# Tuning a minibinder against a flavodoxin-like protein

The target is a flavodoxin-like domain-containing protein from Thermotogaceae, and the sequence used here may be just one domain of it.

Target sequence: MDWMIVYFTRTGNCERIAKKLAETTGYPALRMIDDVNWSGFFGFMKAGFYALTGKRTKIKVEGKLESDRIVLITPIWAGSITPAAKSFLDHFDPSKVLLVTVSEVTKPQDVYRSLKRKYNLLGVHGFNRQVDEDKSIKELAEKLQRV

Starting binder, 81 residues: SKVSPEEIDEILKKVFKLIKGAKTREELLVVAKEILPVVLEVRERLGVDDGKTLEELLKNVEGYVFSVKRPYMILAGLINN

This is the structural model for those sequences.
Amino acid sequence: MDWMIVYFTRTGNCERIAKKLAETTGYPALRMIDDVNWSGFFGFMKAGFYALTGKRTKIKVEGKLESDRIVLITPIWAGSITPAAKSFLDHFDPSKVLLVTVSEVTKPQDVYRSLKRKYNLLGVHGFNRQVDEDKSIKELAEKLQRV
Amino acid sequence: SKVSPEEIDEILKKVFKLIKGAKTREELLVVAKEILPVVLEVRERLGVDDGKTLEELLKNVEGYVFSVKRPYMILAGLINN
């Protein structure tokens, strides 16, 4: 029982997936927030620009992070993980992180390839429109339990 | 950080002005090419090295410009009833 789930969410999709995974595995899920208001039209425009330019945000995980084996769940903005997710990887050992991407169309392997120049992640798992979400939750849960 | 949130807000003001002023798809593609050097400069100042090619970055900037323009036009039409 050494995994913890950390998720960032703007519109609730990553929260839904994090809660399903937590229910399936029994691992705790903690919300990560940052210091930027992403709501509204200006928030949307800012989110894309931060993603394009690699600007980081200041992050806070809501709760006590008691494990060094992390499932990090993030949406994909402009082909990349969120500024908050990158900030997390900058501050926590990425070799102990399994990245979970949530997108409409983005393929998780494309995200993984772009990130592995800087972050030595344990792996990647992706949810997009072409994936059966409940089946994919089960597959991810099995992967985490193999350690 | 070498690029503050306040500096990015000022950049976004100028970027939005360019997007708002473009009236055709061709003009939006020109705007994307004008924005790309700004994105590259900010990436360099922030020390970003993610292996993205110039072609990939231009495609991402084009997508960004279109993604901002579309909802702006819808919102403006609702205001201008």

The site is a greasy helical stretch of the target, including F41, M45, F49 and L52, that runs into a loop carrying K55. The binder covers it with three helices. All the structures and binding outcomes here are computed, and none is measured.

Each mutant changes a single binder residue and is compared with the reference, the best design up to that point.

## V3->R

What does arginine do in the binder's opening loop? Predicted binding is reduced. Both V3 and R3 hydrogen-bond to the target's K55 through their backbone, so the longer side chain adds no contact. Extra positive charge near a lysine may be the cost.

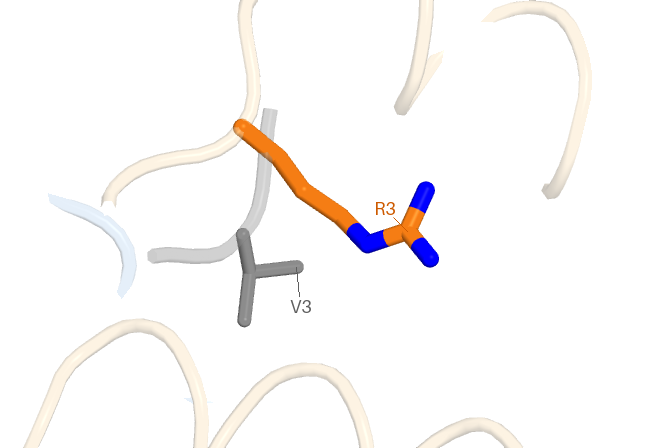
V3->R, with no target residue near enough to draw; close-ups show the old side chain in gray, the new in orange and target residues in blue. Only one of the repeated predictions is pictured each time, with dashes for its possible hydrogen bonds; some don't hold up in repeat predictions, and the text doesn't count them.

## V68->Y

How does tyrosine fare in place of this helix 3 valine? The mutant is predicted to bind more weakly. V68 rests against the target's F41 and M45. Tyrosine keeps both, reaches F44 and hydrogen-bonds to the backbone of F44 and M45, while the binder's Y72 loses F41. More contacts need not mean a better fit.

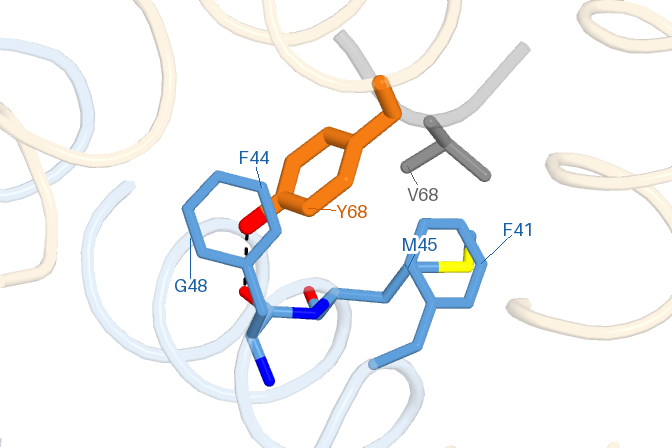
V68->Y with the target's F41, F44, M45 and G48.

## L46->E

What happens with an acid in helix 2, beside the target's K55? Predicted binding is essentially unchanged. Glutamate lies against K55 as leucine does, without forming a salt bridge, and the binder's I8 loses touch with that lysine. The starting design stays the reference.

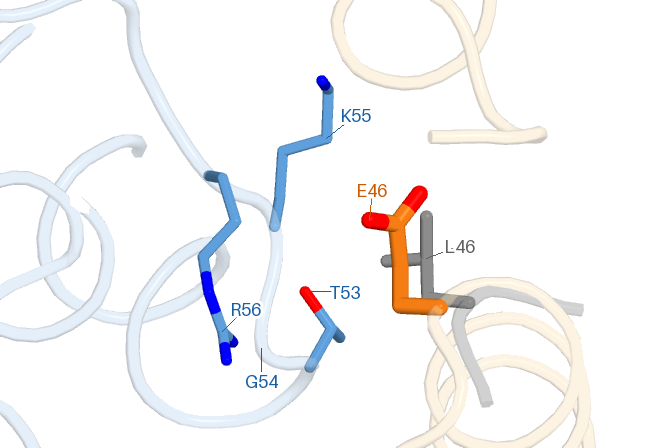
L46->E with the target's T53, G54, K55 and R56.

## G51->W

What if a loop glycine becomes tryptophan? Predicted binding falls sharply. G51 only grazes the target's R117, and the mutant cannot be placed on the target with any confidence. The loop may need glycine's flexibility or small size, though no reliable structure shows which.

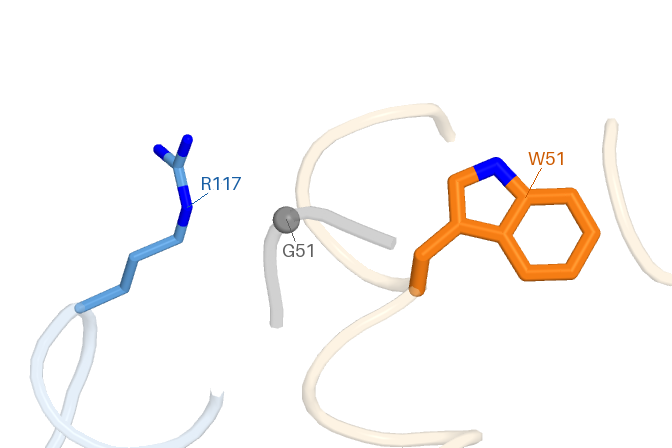
G51->W laid onto the reference pose, with the target's R117.

## V68->F

How does phenylalanine do at position 68 of helix 3? It is predicted to be tolerated, with no real gain. Like tyrosine, it adds the target's F44 to valine's contacts with F41 and M45, and the binder's Y72 again loses F41. That points to tyrosine's hydroxyl as the likely problem, since a polar group can be costly to bury among greasy side chains.

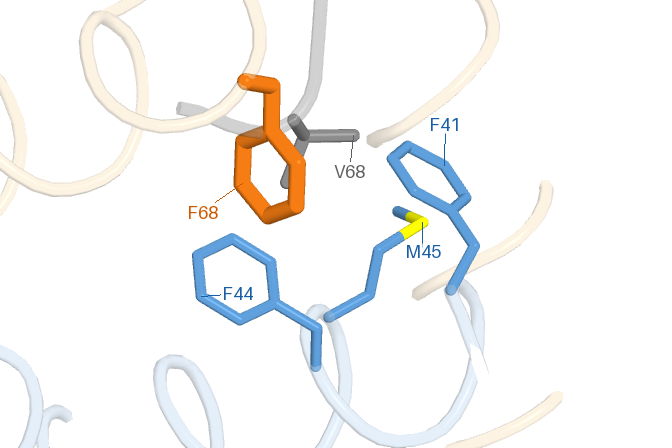
V68->F with the target's F41, F44 and M45.

## S67->W

What comes of a large ring at the neighboring helix 3 position? The modelled interaction stays about as strong. Serine hardly reaches the target's F44, whereas tryptophan lies against both F44 and G48. There is room for the ring, but filling it brings no evident reward.

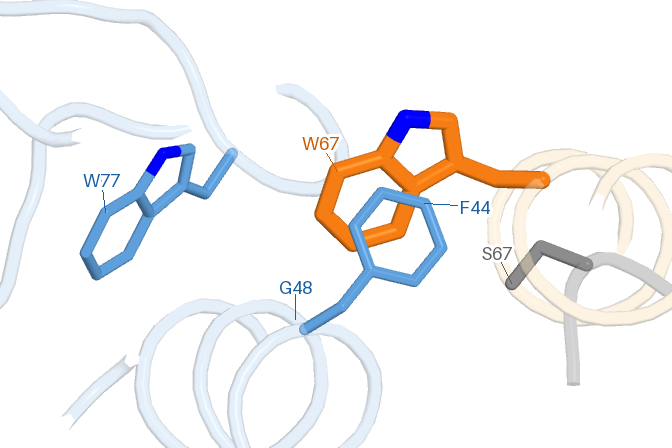
S67->W with the target's F44, G48 and W77.

## F16->W

Does ring size matter here in helix 1? Predicted binding holds level. Tryptophan meets the target's F41 and M45 just as phenylalanine does, so either aromatic seems to cover this patch adequately.

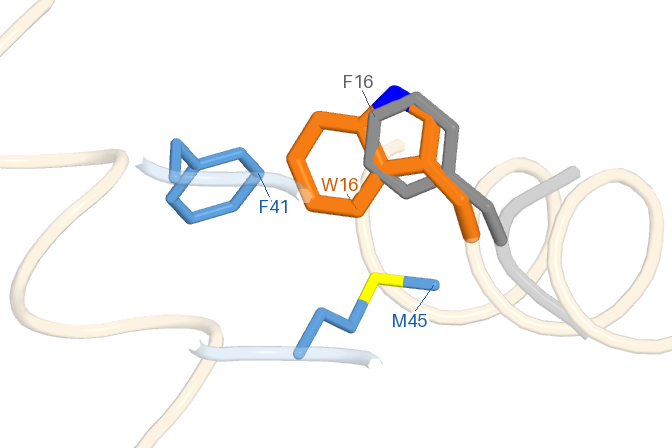
F16->W with the target's F41 and M45.

## Y64->W

What does tryptophan do at the center of helix 3's binding face? Predicted binding is improved, and this mutant becomes the reference. Tyrosine sits against the target's M45, G48, F49 and L52 and hydrogen-bonds to the M45 backbone. Tryptophan keeps all of that. Elsewhere, the binder's V48 gains the target's G54, and its I8 loses K55.

The indole may fit better over G48, where the lack of a side chain leaves a hollow, but the contacts alone do not explain the gain.

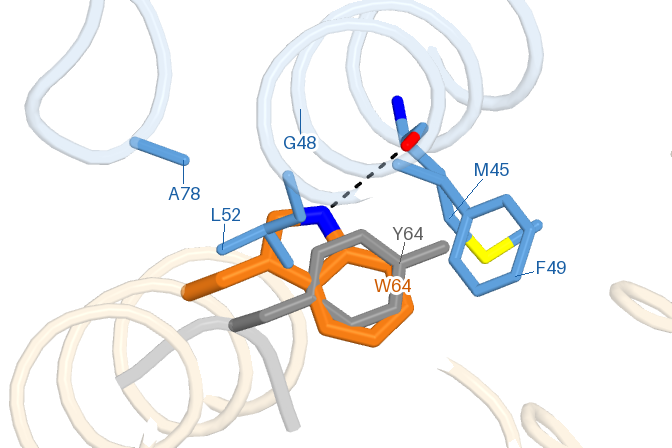
Y64->W with the target's M45, G48, F49, L52 and A78.

## S67->A

With W64 in place, does the hydroxyl of S67 matter? Predicted binding is unchanged without it. Serine now touches the target's F44, alanine does too, and the binder's I8 regains K55. Together with the tryptophan result, this suggests a permissive spot on helix 3.

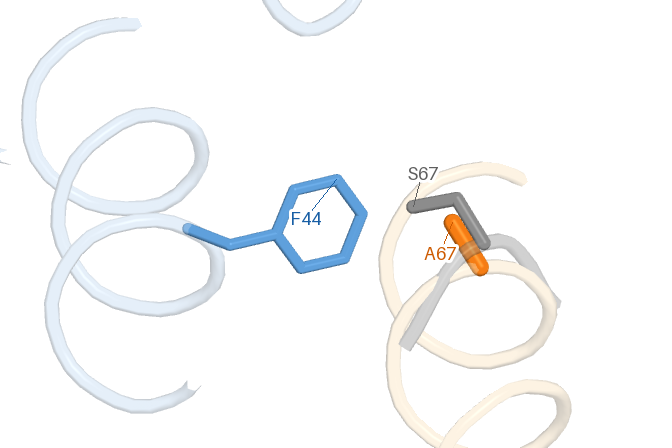
S67->A with the target's F44.

## S4->T

What does an extra methyl group do just before helix 1? It makes no real difference to predicted binding. Serine and threonine both only brush the target's K55, leaving the methyl little to work with.

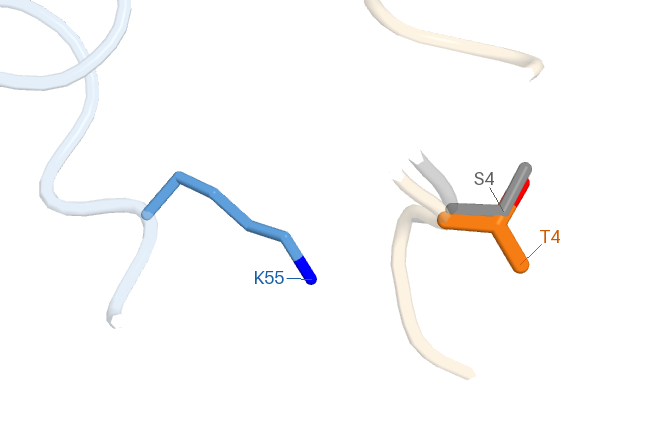
S4->T with the target's K55.

## G51->W alongside W64

How does this loop mutation behave in the current reference? It is predicted to be severely damaging. Glycine's light touch on the target's R117 gives way to a tryptophan with no stable partner, and the binder shifts position. Its P5 leaves the target's K55, its S67 leaves F44 and its V68 leaves F41. A residue with almost no contact can evidently still govern how the whole binder sits.

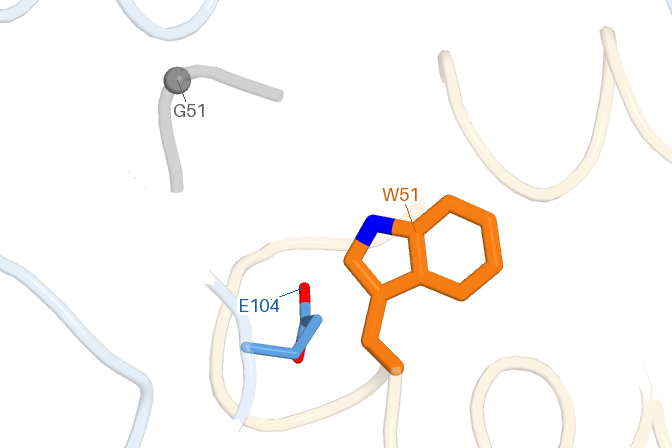
G51->W with the target's E104, the reference binder laid onto the mutant's pose.

## P71->A

What follows from swapping a helix 3 proline for alanine? The mutant is predicted to bind about as tightly as the reference. Alanine keeps proline's contact with the target's F41 and adds F44. The binder's I8 picks up K55, but its D9 loses a salt bridge to the target's K46, and these changes may offset each other.

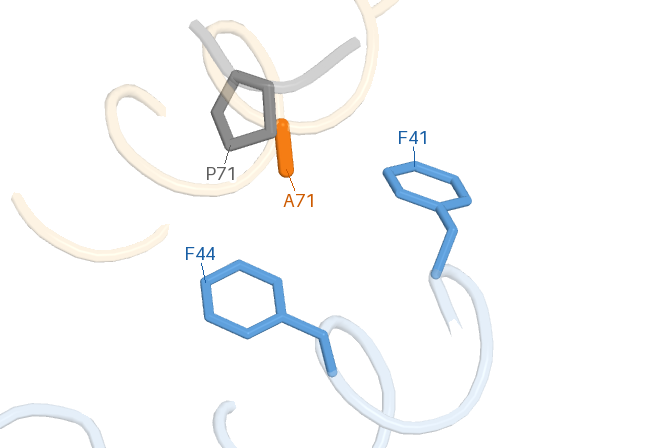
P71->A with the target's F41 and F44.

## K52->I

What if the lysine next to the binder's G51 becomes isoleucine? The modelled interaction gets stronger, and the mutation is carried forward with W64. Lysine skims the target's G79, S80 and S114, and isoleucine merely skims R117.

The bigger changes are next door in the loop, where the binder's D49 forms a salt bridge with the target's K118 and its D50 forms one with K86. Meanwhile the binder's D9 loses its bridge to K46, and its S67 loses F44. Removing a positive charge plausibly lets this acidic loop settle against a basic part of the target.

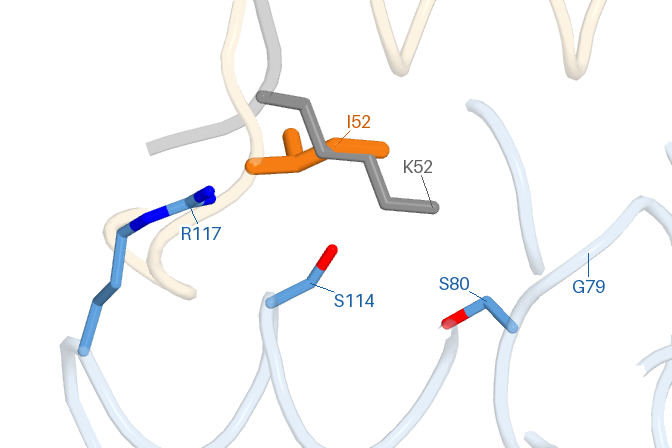
K52->I with the target's G79, S80, S114 and R117.

## V15->L

What does a longer side chain achieve in helix 1? Predicted binding stays much the same. Leucine makes proper contact with the target's F49, which valine scarcely reaches, and the binder's D9 and L46 gain F42 and T53 respectively. Against that, the binder's D50 stops nestling against K86, and its E56 loses a hydrogen bond to S114.

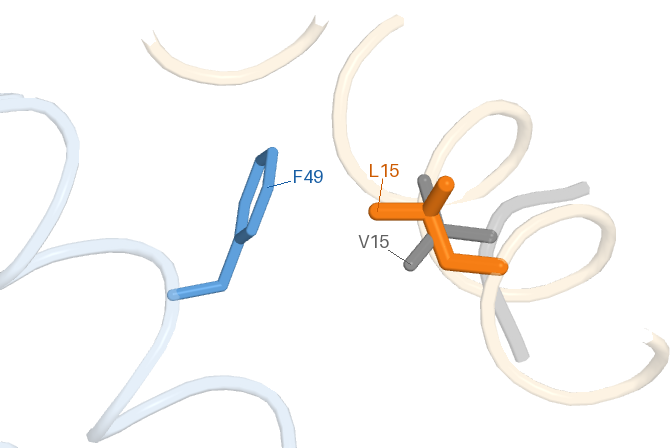
V15->L with the target's F49.

## I52->E

How does an acid compare with isoleucine in this loop? It is predicted to be tolerated, without advantage. Where isoleucine grazes the target's R117, glutamate forms a salt bridge with K86. The binder's D50 gains a bridge to the target's R56 and contact with K118, its D49 trades the K118 bridge for a backbone hydrogen bond, and its N60 loses a hydrogen bond to A78.

That such different residues do equally well supports the idea that losing lysine is what counts.

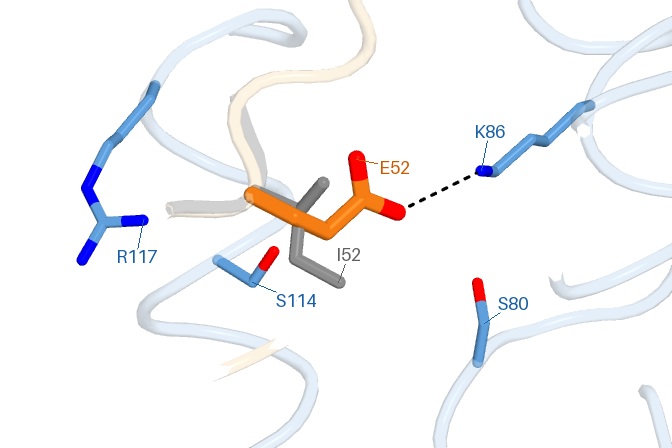
I52->E with the target's S80, K86, S114 and R117.

## L75->V

Does side-chain length matter at this end of helix 3? Predicted binding hardly moves. Leucine touches the target's F41, while valine has no lasting contact. The binder's P71 also loses F41, and its S1 gains a hydrogen bond to K55. The binder's F16, V68 and Y72 still surround F41, which may be enough.

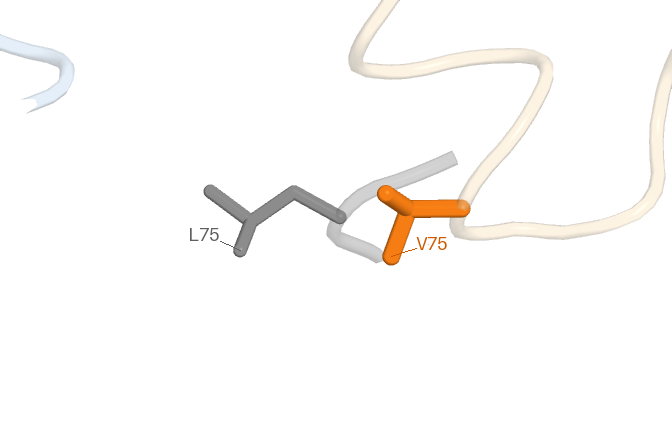
L75->V, with the reference binder laid onto the mutant's pose and no target residue near enough to draw.

## E56->R

What does a charge reversal do early in helix 3? The mutant is predicted to bind more weakly. Glutamate hydrogen-bonds to the target's S114 and forms a salt bridge with R117. Arginine gives up both, instead bonding to the G79 backbone and lying against D110 and S114. The binder's D49 loses its K118 bridge and its D50 sits less closely against K86, although its D9 regains K46. As at position 52, positive charge seems ill suited to this basic region.

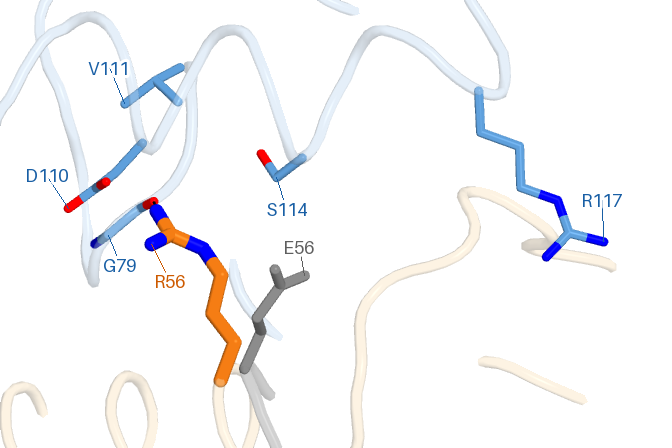
E56->R with the target's G79, D110, V111, S114 and R117.

## L46->E alongside W64 and I52

How does the helix 2 glutamate fare in this background? Predicted binding is again unchanged. This time it adds a salt bridge to leucine's contact with the target's K55. An exposed ion pair competes with water, which may be why it earns nothing.

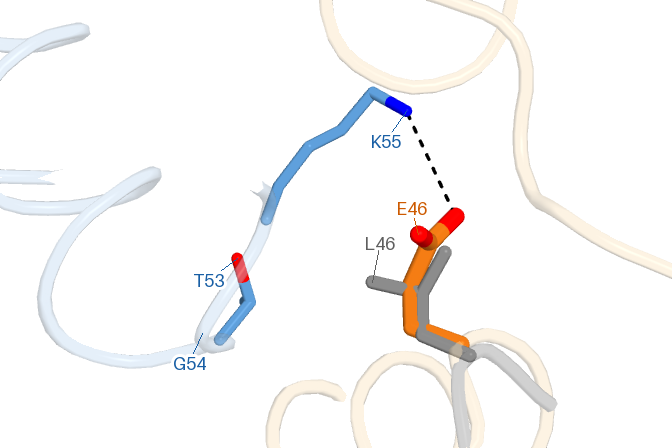
L46->E with the target's T53, G54 and K55.

## W64->F

What does a plain phenyl ring do at the heart of the interface? The modelled interaction is about as strong as before. Phenylalanine keeps the target's M45, G48, F49 and L52, but lacks tryptophan's backbone hydrogen bond and the A78 contact it makes in this reference. The binder's D9 gains F42, and its P71 gains F44. The hydrogen bond therefore looks dispensable, and ring size alone cannot explain tryptophan's edge over tyrosine.

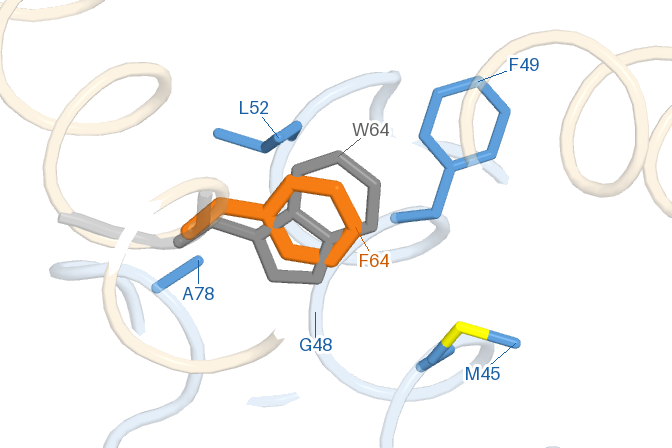
W64->F with the target's M45, G48, F49, L52 and A78.

## The final design

The best design carries Y64->W and K52->I. It is predicted to bind far more tightly than the starting binder, with a confidently modelled interface.

Final sequence: SKVSPEEIDEILKKVFKLIKGAKTREELLVVAKEILPVVLEVRERLGVDDGITLEELLKNVEGWVFSVKRPYMILAGLINN

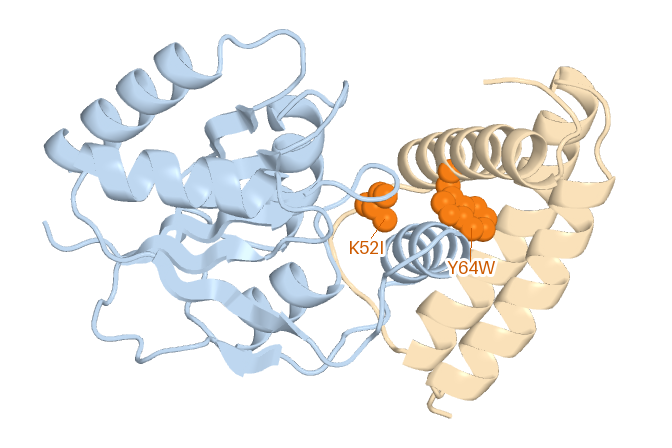
The final complex, with the target in pale blue, the binder in pale orange and the side chains that differ from the start as orange spheres.

## What this target wants

The predictions favor a hydrophobic core built around an aromatic at binder position 64, tryptophan or phenylalanine, covering the target's M45, G48, F49 and L52. The binder's I8, I11, L12 and F16 add greasy cover from helix 1, its V39, V42 and R43 meet the target's L52 and T53, and its V68 and Y72 flank F41. Extra bulk at binder positions 15, 16 and 67 brings no predicted gain.

Beside that core, the predictions favor acids. The binder's D49, D50 and E56 pair with the target's K118, K86 and R117 respectively, and binder position 52 can be isoleucine or glutamate. They favor keeping glycine at binder position 51, and avoiding tryptophan there above all, along with tyrosine at 68 and positive charge at 3, 52 and 56.